# Designing an antibody against a Fido domain protein

The target, a Fido domain-containing protein from an unclassified Methanoregula: MKNLTVEQVEAVHRRLIEEAHGDTRVVSEANLLQMVFRANMTENGVLRASLVFWSLCAFPAFREGNERIALAMAEQVLADNGYCITGDRSALLVLARRIREYSAEPEDIDQWMIDNTRIVFER

The starting antibody Fv: VH: EVKLVESGGGLVQPGGSLTLSCATSGFTFNNKAMYWVRQTPEKRLEWVAYISLISGRTYYSDAVKGRFTISRDNAKNTLFLQMSRLKSEDTAVYYCARFYNFRLDYWGQGTSVTVSS VL: DVVMTQTPLSLPVSLGDQASISCRSSQSDLYSDASEFLHWYLQKPGQSPKLLIYKASERASGVPDRFSGSGSGTDFTLKISRVEAEDLGVYFCSQGLQYPSYTFGGGTKLEIK

This is the structural model for those sequences.
């Protein structure tokens, strides 16, 4: 299983935000480091993606684009571990808002990922 | 196939207690949040209780909060609803239902609870 | 809390008629993608509800194409192009956006006139 790095997350964020001409500033290096550390301790690829999404939404690390980077990194973690999303990505954006509003739990993200991913085998 | 089978309904007096069960099969039970939903004699559908996956968090509608307890036994693939201090307005058919992508995609056949003196 | 208002409450039809059932949510603007959480259930006589349409317009497995759902925002419609006897029963819309709170409409009884 591939490890995440802070540099990888920052690079993906920069790409997403520069294309939209937005602010790429990191406002919490500590939140990034803690998320990467916990993600790399999570051996299940689906649950790692869930933790990455939860953490980036609940503990913002960037001036802007925290929900966008949360989705992008969750998709990257899934793809790196042989999974793809089968459900509608817009549901994750609703969950991101509920996390921001303190009305979602980490288990809600776990449930969504379990229900909306499948393993993809090379043909 | 996904199957949900409720049991434990009956006639009780006001103030009484009753425990409902929902036996499940055909899916990975511990990966699914579950609901109890009831249908009143007026045919209205109302959510009653929710339990998240595994040994997850529980939530209740205002009508039953403090009186009902939802629980699950993941080893036995069984959902429970413990009802206490029952009132006439709790009279309904009680369904267990599986939560999936913000909808209730499978329902049991229901078990009838009648609260009357 | 969200209130789901269905109209009509009773819809008498002859077999082969078109039928149209409306569902309106009191929740607006807060969730521009509310169609993701708007679902329709059919409860046939003597049976439990069954999922019929999900995400406002997607037919559940085994649902004939004479059923169609549409709408967005707060206003949603279920249409049956040619009613058959097996379509009779009570139709409920629902909204799961505010889970664990889960809200149903009052139901529309489709029956033979």
């Amino acid at each position: 299983m591939k490890n995440l790095t802070v540099e990888q997350v920052e690079a993906v964020h920069r790409r997403l935000i520069e294309e939209a001409h937005g602010d790429t500033r990191v406002v919490s290096e500590a939140n990034l480091l803690q998320m990467v550390f916990r993600a790399n301790m999570t051996e299940n690829g689906v649950l790692r993606a869930s933790l990455v999404f939860w953490s980036l939404c609940a503990f913002p690390a960037f001036r802007e684009g925290n929900e966008r980077i949360a989705l992008a990194m969750a998709e990257q973690v899934l793809a790196d571990n042989g999974y793809c999303i089968t459900g509608d990505r817009s549901a994750l954006l609703v969950l991101a808002r509920r996390i921001r509003e303190y009305s979602a739990e980490p288990e809600d993200i776990d449930q969504w990922m379990i229900d909306n991913t499948r393993i993809v085998f090379e043909r | 196939e996904v199957k949900l089978v409720e049991s434990g309904g009956g006639l009780v007096q006001p103030g009484g207690s009753l425990t409902l069960s929902c036996a499940t099969s055909g899916f990975t039970f511990n990966n699914k949040a579950m609901y109890w939903v009831r249908q009143t004699p007026e045919k209205r559908l109302e959510w009653v209780a929710y339990i998240s996956l595994i040994s997850g968090r529980t939530y209740y509608s205002d009508a039953v909060k403090g009186r009902f307890t939802i629980s699950r036994d993941n080893a036995k693939n069984t959902l429970f609803l413990q009802m206490s201090r029952l009132k006439s307005e709790d009279t309904a058919v009680y369904y267990c239902a599986r939560f999936y992508n913000f909808r209730l995609d499978y329902w049991g056949q229901g078990t009838s609870v009648t609260v009357s003196s | 809390d969200v209130v789901m208002t269905q109209t009509p409450l009773s819809l008498p039809v002859s077999l082969g008629d078109q039928a149209s059932i409306s569902c309106r949510s009191s929740q607006s603007d807060l969730y521009s993608d509310a169609s993701e959480f708007l679902h329709w259930y059919l409860q046939k006589p003597g049976q439990s509800p069954k999922l019929l349409i999900y995400k406002a317009s997607e037919r559940a497995s085994g649902v004939p194409d004479r059923f169609s759902g549409s709408g967005s925002g707060t206003d949603f419609t279920l249409k049956i192009s040619r009613v058959e006897a097996e379509d009779l029963g009570v139709y409920f819309c629902s909204q799961g956006l505010q889970y664990p709170s889960y809200t149903f409409g009052g139901g529309t009884k489709l029956e033979i006139k």

H: and L: mark the heavy and light chains, each numbered sequentially; unprefixed residues belong to the target. The site was mostly helical. The heavy chain faced the acidic stretch from Glu105 to Asp115, while the light chain lay mainly over Val94, Arg97 and Arg98. All structures and binding outcomes here were computed, not measured.

## Variant 1

The mutations were H:asparagine 31 to phenylalanine, H:tyrosine 50 to valine, L:tyrosine 31 to arginine and L:leucine 97 to glycine. H:Asn31 had rested on Ile114 and L:Tyr31 on Arg97; the others only grazed the target. Predicted binding was far worse, with no reliable pose. Placing arginine beside Arg97 may have caused repulsion.

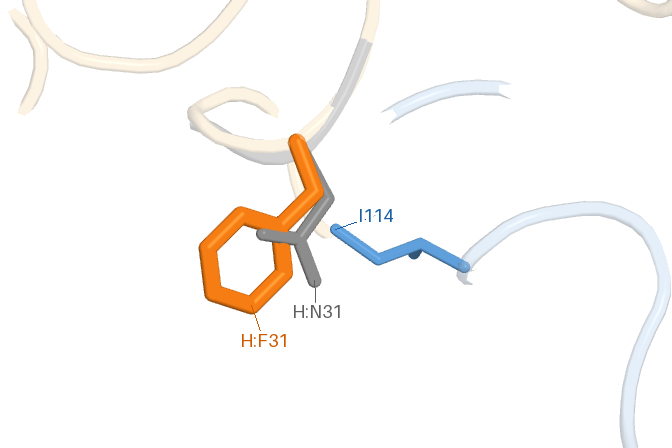
H:asparagine 31 to phenylalanine near Ile114, overlaid on the earlier pose, with the old side chain gray, the new orange and target residues blue. Dashes in these pictures mark polar contacts in a single prediction; only those that persist from model to model count as bonds in the text.

## Variant 2

This variant combined H:tyrosine 59 to aspartate, H:asparagine 101 to isoleucine, L:aspartate 33 to serine and L:glutamate 36 to histidine. H:Asn101 had hydrogen-bonded to Asn116, L:Glu36 sat near the like-charged Asp88, and the others made marginal contact. The model found binding far less likely and could not place the antibody confidently. Isoleucine's inability to form side-chain hydrogen bonds may have contributed.

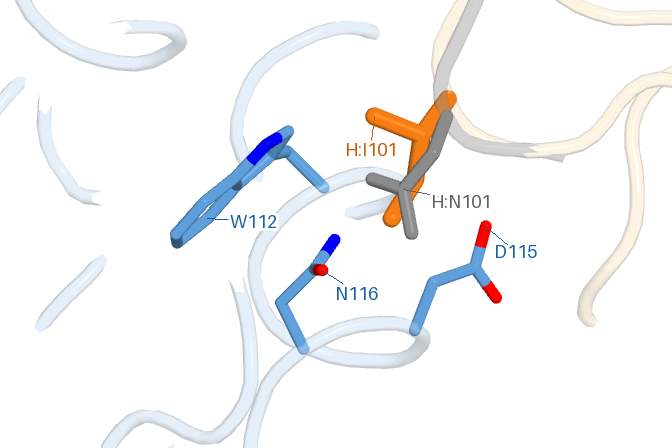
H:asparagine 101 to isoleucine near Trp112, Asp115 and Asn116, overlaid on the earlier pose.

## Variant 3

L:tyrosine 31 to phenylalanine accompanied L:tyrosine 99 to proline. The first tyrosine had lain against Arg97; the second touched Arg98 and Asp108, with a backbone hydrogen bond to Arg98. The pair was predicted to bind far worse, without a dependable pose. Proline restricts the backbone and lacks an amide hydrogen, so it may have disrupted that bond.

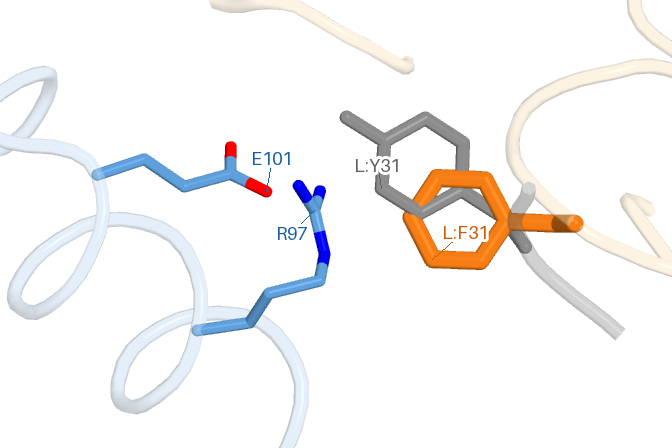
L:tyrosine 31 to phenylalanine near Arg97 and Glu101, overlaid on the earlier pose.

## Variant 4

Next came H:isoleucine 54 to arginine and L:glutamine 98 to lysine. The isoleucine had brushed Glu107, and the glutamine had no stable contact. This variant was predicted to bind better and became the running best. H:Arg54 formed a salt bridge with Asp110, while L:Lys98 only skimmed Arg98. A long, positive side chain reaching the acidic helix seemed the likelier explanation.

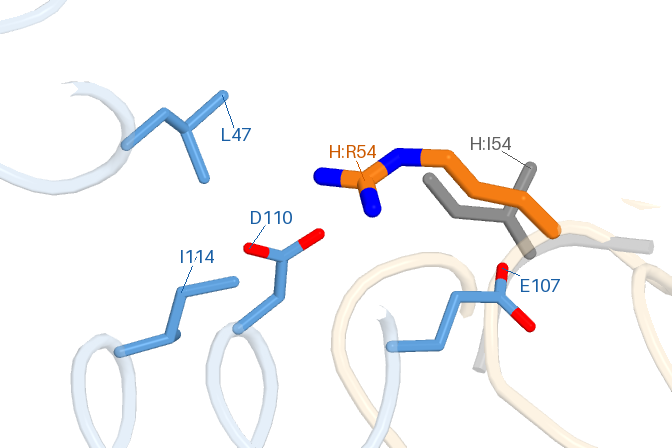
H:isoleucine 54 to arginine, with Glu107, Asp110 and Ile114.

## Variant 5

The mutations were H:leucine 53 to lysine, H:arginine 57 to glycine, L:aspartate 33 to leucine and L:phenylalanine 37 to lysine. H:Leu53 had covered Glu107 and Gln111, H:Arg57 met Glu105 and Asp108, L:Phe37 rested on Val94, and L:Asp33 had no steady partner. Binding became far less likely, by the model, and no trustworthy pose emerged. Both lysines put charge where nonpolar side chains had packed, a plausible cost.

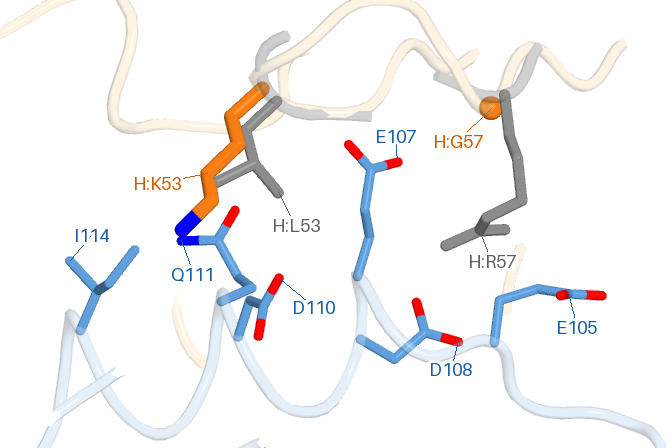
H:leucine 53 to lysine and H:arginine 57 to glycine near Glu105, Glu107, Asp108 and Gln111, overlaid on the earlier pose.

## Variant 6

This set comprised H:asparagine 31 to aspartate, H:tyrosine 100 to phenylalanine, L:leucine 38 to isoleucine and L:tyrosine 99 to leucine. H:Asn31 had contacted Gln111 and Ile114, H:Tyr100 Asp115, and L:Tyr99 Arg98 and Asp108; L:Leu38 had no lasting contact. The variant was predicted to bind worse. The mutated heavy-chain positions kept their contacts, but L:Leu99 retained only the backbone bond to Arg98. Losing tyrosine's packing and its hydrogen bond to Asp108 probably mattered.

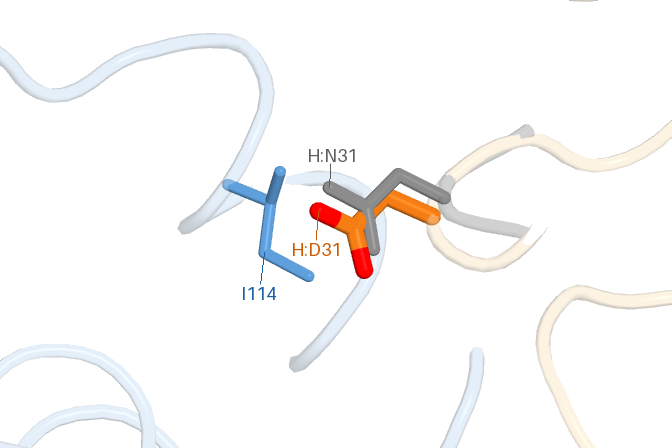
H:asparagine 31 to aspartate, beside Ile114.

## Variant 7

H:serine 52 to lysine was paired with H:leucine 53 to phenylalanine. The serine had hydrogen-bonded to Glu107, and the leucine lay on Glu107 and Gln111. The model judged this variant more likely to bind, making it the running best. H:Lys52 formed salt bridges with Glu105 and Asp108. H:Phe53 extended the packing to Ile114 and added a backbone hydrogen bond to Glu107. Complementary charge and broader coverage could both have helped.

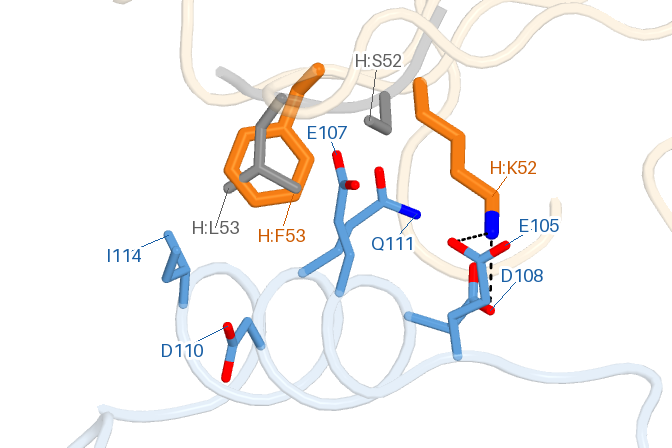
H:serine 52 to lysine and H:leucine 53 to phenylalanine, with Glu105, Glu107, Asp108, Gln111 and Ile114.

## Variant 8

H:asparagine 31 to isoleucine and L:phenylalanine 37 to aspartate altered the residues on Ile114 and Val94, respectively. Predicted binding was worse. H:Ile31 stayed on Ile114 and L:Asp37 made a salt bridge with Arg98, but L:Tyr99 lost its hold on that arginine. The new charge pair apparently did not repay the displaced aromatic contacts.

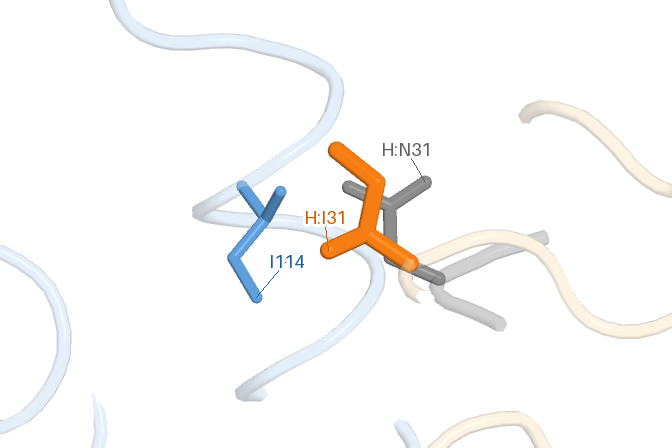
H:asparagine 31 to isoleucine, beside Ile114.

## Variant 9

The mutations were H:phenylalanine 53 to glutamate, H:arginine 54 to alanine, L:aspartate 29 to glutamate and L:tyrosine 99 to arginine. H:Phe53 had spanned Glu107, Gln111 and Ile114, H:Arg54 paired with Asp110, L:Asp29 paired with Arg97, and L:Tyr99 held Arg98 and Asp108. The variant was predicted to bind far worse, and its pose was uncertain. Adding an acid and removing a base probably set the heavy-chain loop against the negative surface.

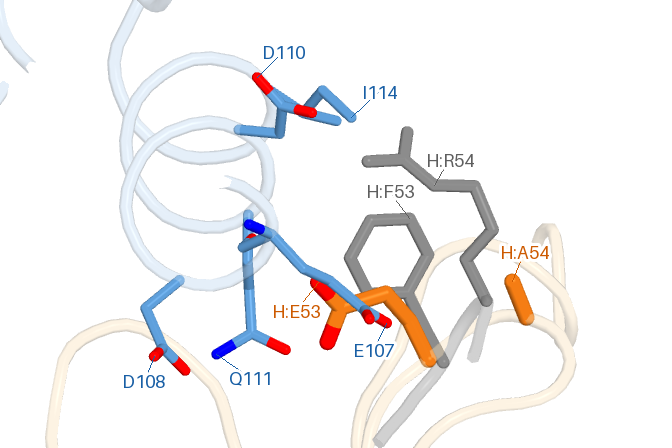
H:phenylalanine 53 to glutamate and H:arginine 54 to alanine near Glu107, Asp110, Gln111 and Ile114, overlaid on the earlier pose.

## Variant 10

H:arginine 57 to asparagine came with H:phenylalanine 102 to isoleucine. The arginine had formed a salt bridge with Glu105, and the phenylalanine sat against Leu95. By the model, binding was far less likely. H:Asn57 merely brushed Glu105, while H:Ile102 left Leu95 and only grazed Ala91. The smaller, branched side chain probably could not fill the ring's hydrophobic space.

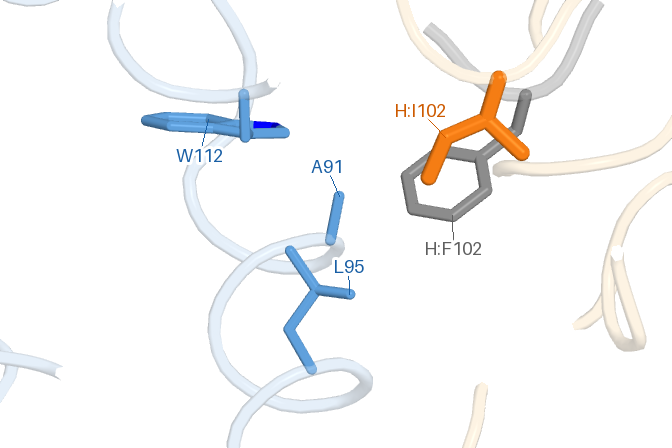
H:phenylalanine 102 to isoleucine, with Ala91, Leu95 and Trp112.

## Variant 11

Here the mutations were H:alanine 33 to serine and H:arginine 57 to valine. The alanine's backbone had bonded to Gln111, and the arginine paired with Glu105. Predicted binding was about unchanged, and the running best stood. H:Ser33 still hydrogen-bonded to Gln111, whereas H:Val57 had no steady contact. The H:Arg57 salt bridge therefore seemed dispensable, pointing to H:Phe102 as the larger loss in variant 10.

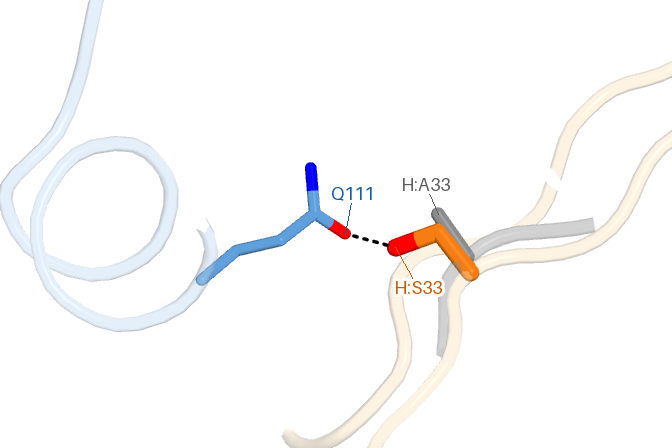
H:alanine 33 to serine, beside Gln111.

## Variant 12

H:lysine 32 to histidine was joined by L:leucine 97 to methionine. The lysine had made a salt bridge with Asp115; the leucine skimmed Val94 and Arg98. This variant was predicted to bind worse. Both replacements made only glancing contact. Histidine is shorter than lysine and mostly uncharged, so the missing salt bridge was the likely cause.

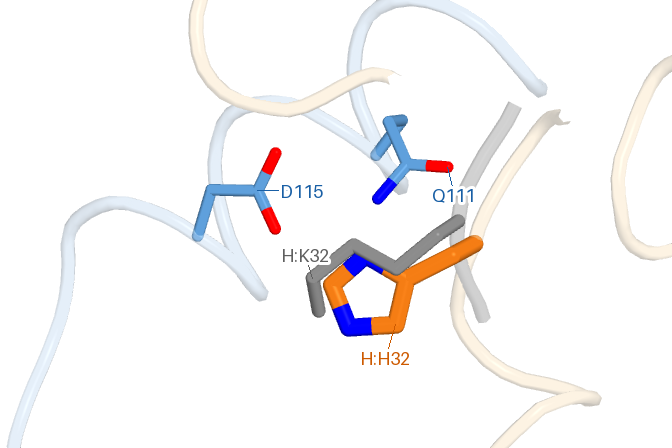
H:lysine 32 to histidine, with Gln111 and Asp115.

## Variant 13

This variant carried H:lysine 32 to isoleucine, H:phenylalanine 53 to leucine, L:aspartate 29 to tyrosine and L:tyrosine 31 to aspartate. H:Lys32 had paired with Asp115, H:Phe53 reached from Glu107 to Ile114, and both light-chain residues met Arg97. The model rated it less likely to bind. L:Asp31 took over the Arg97 salt bridge from position L:29, but H:Ile32 lost Asp115 and H:Leu53 fell short of Ile114. The heavy-chain losses plausibly dominated.

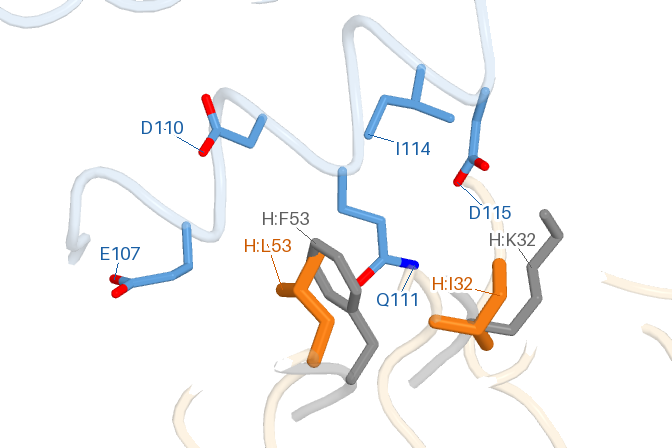
H:phenylalanine 53 to leucine and H:lysine 32 to isoleucine, with Glu107, Gln111, Ile114 and Asp115.

## Variant 14

H:arginine 57 to proline and L:tyrosine 31 to asparagine replaced partners of Glu105 and Arg97, respectively. Predicted binding was far worse, with no convincing pose. Since valine had been tolerated at H:57, proline's rigidity or the loss of the ring on Arg97 seemed more responsible than the missing charge.

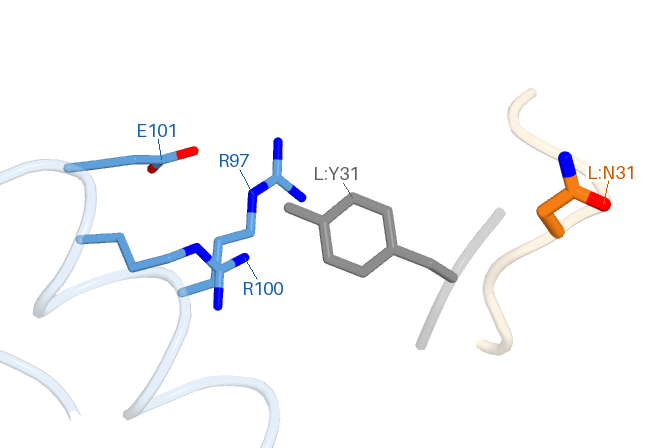
L:tyrosine 31 to asparagine near Arg97, Arg100 and Glu101, overlaid on the earlier pose.

## Variant 15

H:asparagine 31 to tryptophan and L:phenylalanine 37 to tryptophan enlarged the residues on Ile114 and Val94. The result was far less likely to bind, by the model. Each tryptophan kept its predecessor's partner, although H:Tyr100 lost a hydrogen bond to the Asp115 backbone. The contacts did not explain so large a drop.

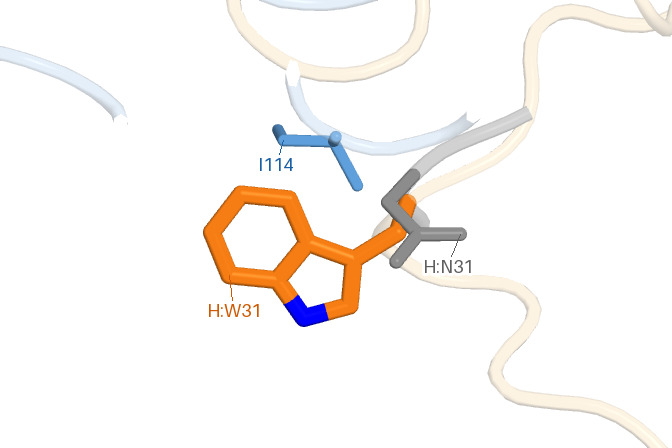
H:asparagine 31 to tryptophan, beside Ile114.

## Variant 16

The mutations were H:threonine 58 to alanine, L:glutamate 36 to leucine, L:glutamate 58 to aspartate and L:leucine 97 to tyrosine. L:Glu36 had pressed against Asp88, L:Leu97 grazed Val94 and Arg98, and the others had no regular contact. The variant was predicted to bind better and became the running best. L:Leu36 lay against Asp88 and Ser90, and L:Lys55 gained a salt bridge with Asp88. L:Tyr97 covered Val94 and made a backbone hydrogen bond to Arg98. Relieved repulsion and fuller packing were both plausible contributors.

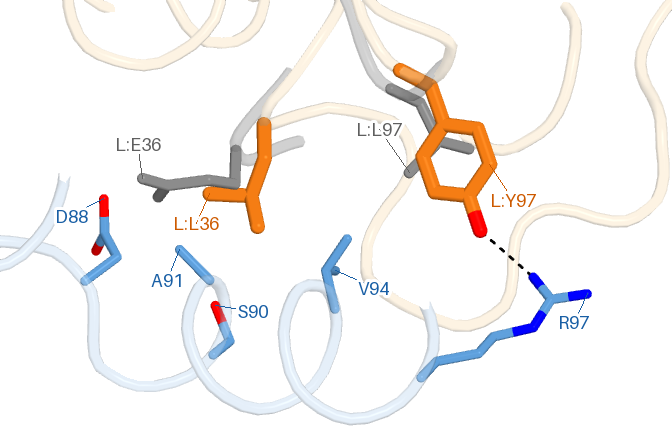
L:glutamate 36 to leucine and L:leucine 97 to tyrosine, with Asp88, Ser90, Val94 and Arg97.

## Variant 17

This variant combined H:phenylalanine 53 to valine, L:serine 32 to arginine, L:phenylalanine 37 to glutamine and L:tyrosine 99 to leucine. H:Phe53 had covered the helix from Glu107 to Ile114, L:Phe37 lay on Val94, L:Tyr99 held Arg98, and L:Ser32 had no stable partner. It was predicted to bind far worse and yielded no reliable pose. Removing these rings together probably stripped too much packing from both chains.

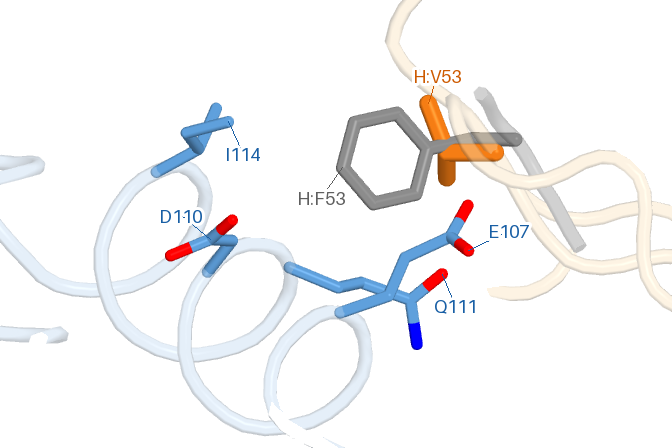
H:phenylalanine 53 to valine near Glu107, Asp110, Gln111 and Ile114, overlaid on the earlier pose.

## The best design

Variant 16, which also carried the mutations of variants 4 and 7, was the best overall. It had a confidently modelled interface and was predicted to bind far better than the start.

Its sequence: VH: EVKLVESGGGLVQPGGSLTLSCATSGFTFNNKAMYWVRQTPEKRLEWVAYIKFRSGRAYYSDAVKGRFTISRDNAKNTLFLQMSRLKSEDTAVYYCARFYNFRLDYWGQGTSVTVSS VL: DVVMTQTPLSLPVSLGDQASISCRSSQSDLYSDASLFLHWYLQKPGQSPKLLIYKASDRASGVPDRFSGSGSGTDFTLKISRVEAEDLGVYFCSQGYKYPSYTFGGGTKLEIK

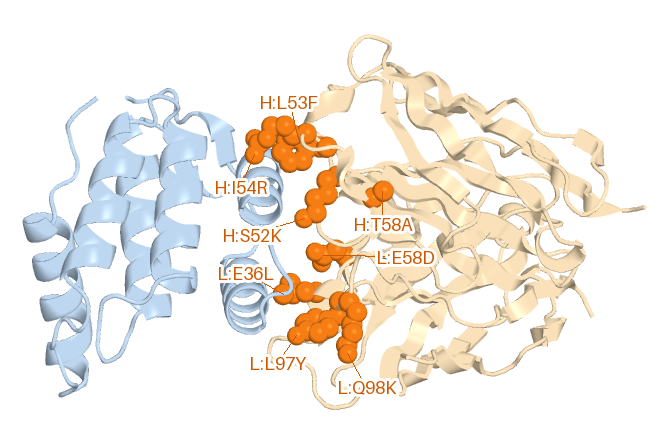
The final complex, with the target pale blue, the binder pale orange and side chains differing from the start as orange spheres.

## What this target wants

Mutations always came in groups, so individual preferences remain inferences. The predictions favored long, positive side chains facing the acidic stretch: H:Lys52 for Glu105 and Asp108, H:Arg54 for Asp110, and H:Lys32 for Asp115. The charge at H:57 appeared optional.

They also favored aromatic packing: H:Phe53 across Glu107, Gln111 and Ile114, H:Phe102 against Leu95 and Trp112, L:Phe37 and L:Tyr97 on Val94, L:Tyr31 on Arg97, and L:Tyr99 on Arg98. A neutral leucine at L:36 suited Asp88. Hydrogen bonds from the H:33 backbone to Gln111 and from H:Asn101 to Asn116 persisted, and every variant replacing H:Asn31 fared worse.

The predictions argued against swapping those rings for smaller or charged residues, placing acids beside the target's acids, introducing proline at H:57 or L:99, and enlarging H:31 and L:37 together to tryptophan.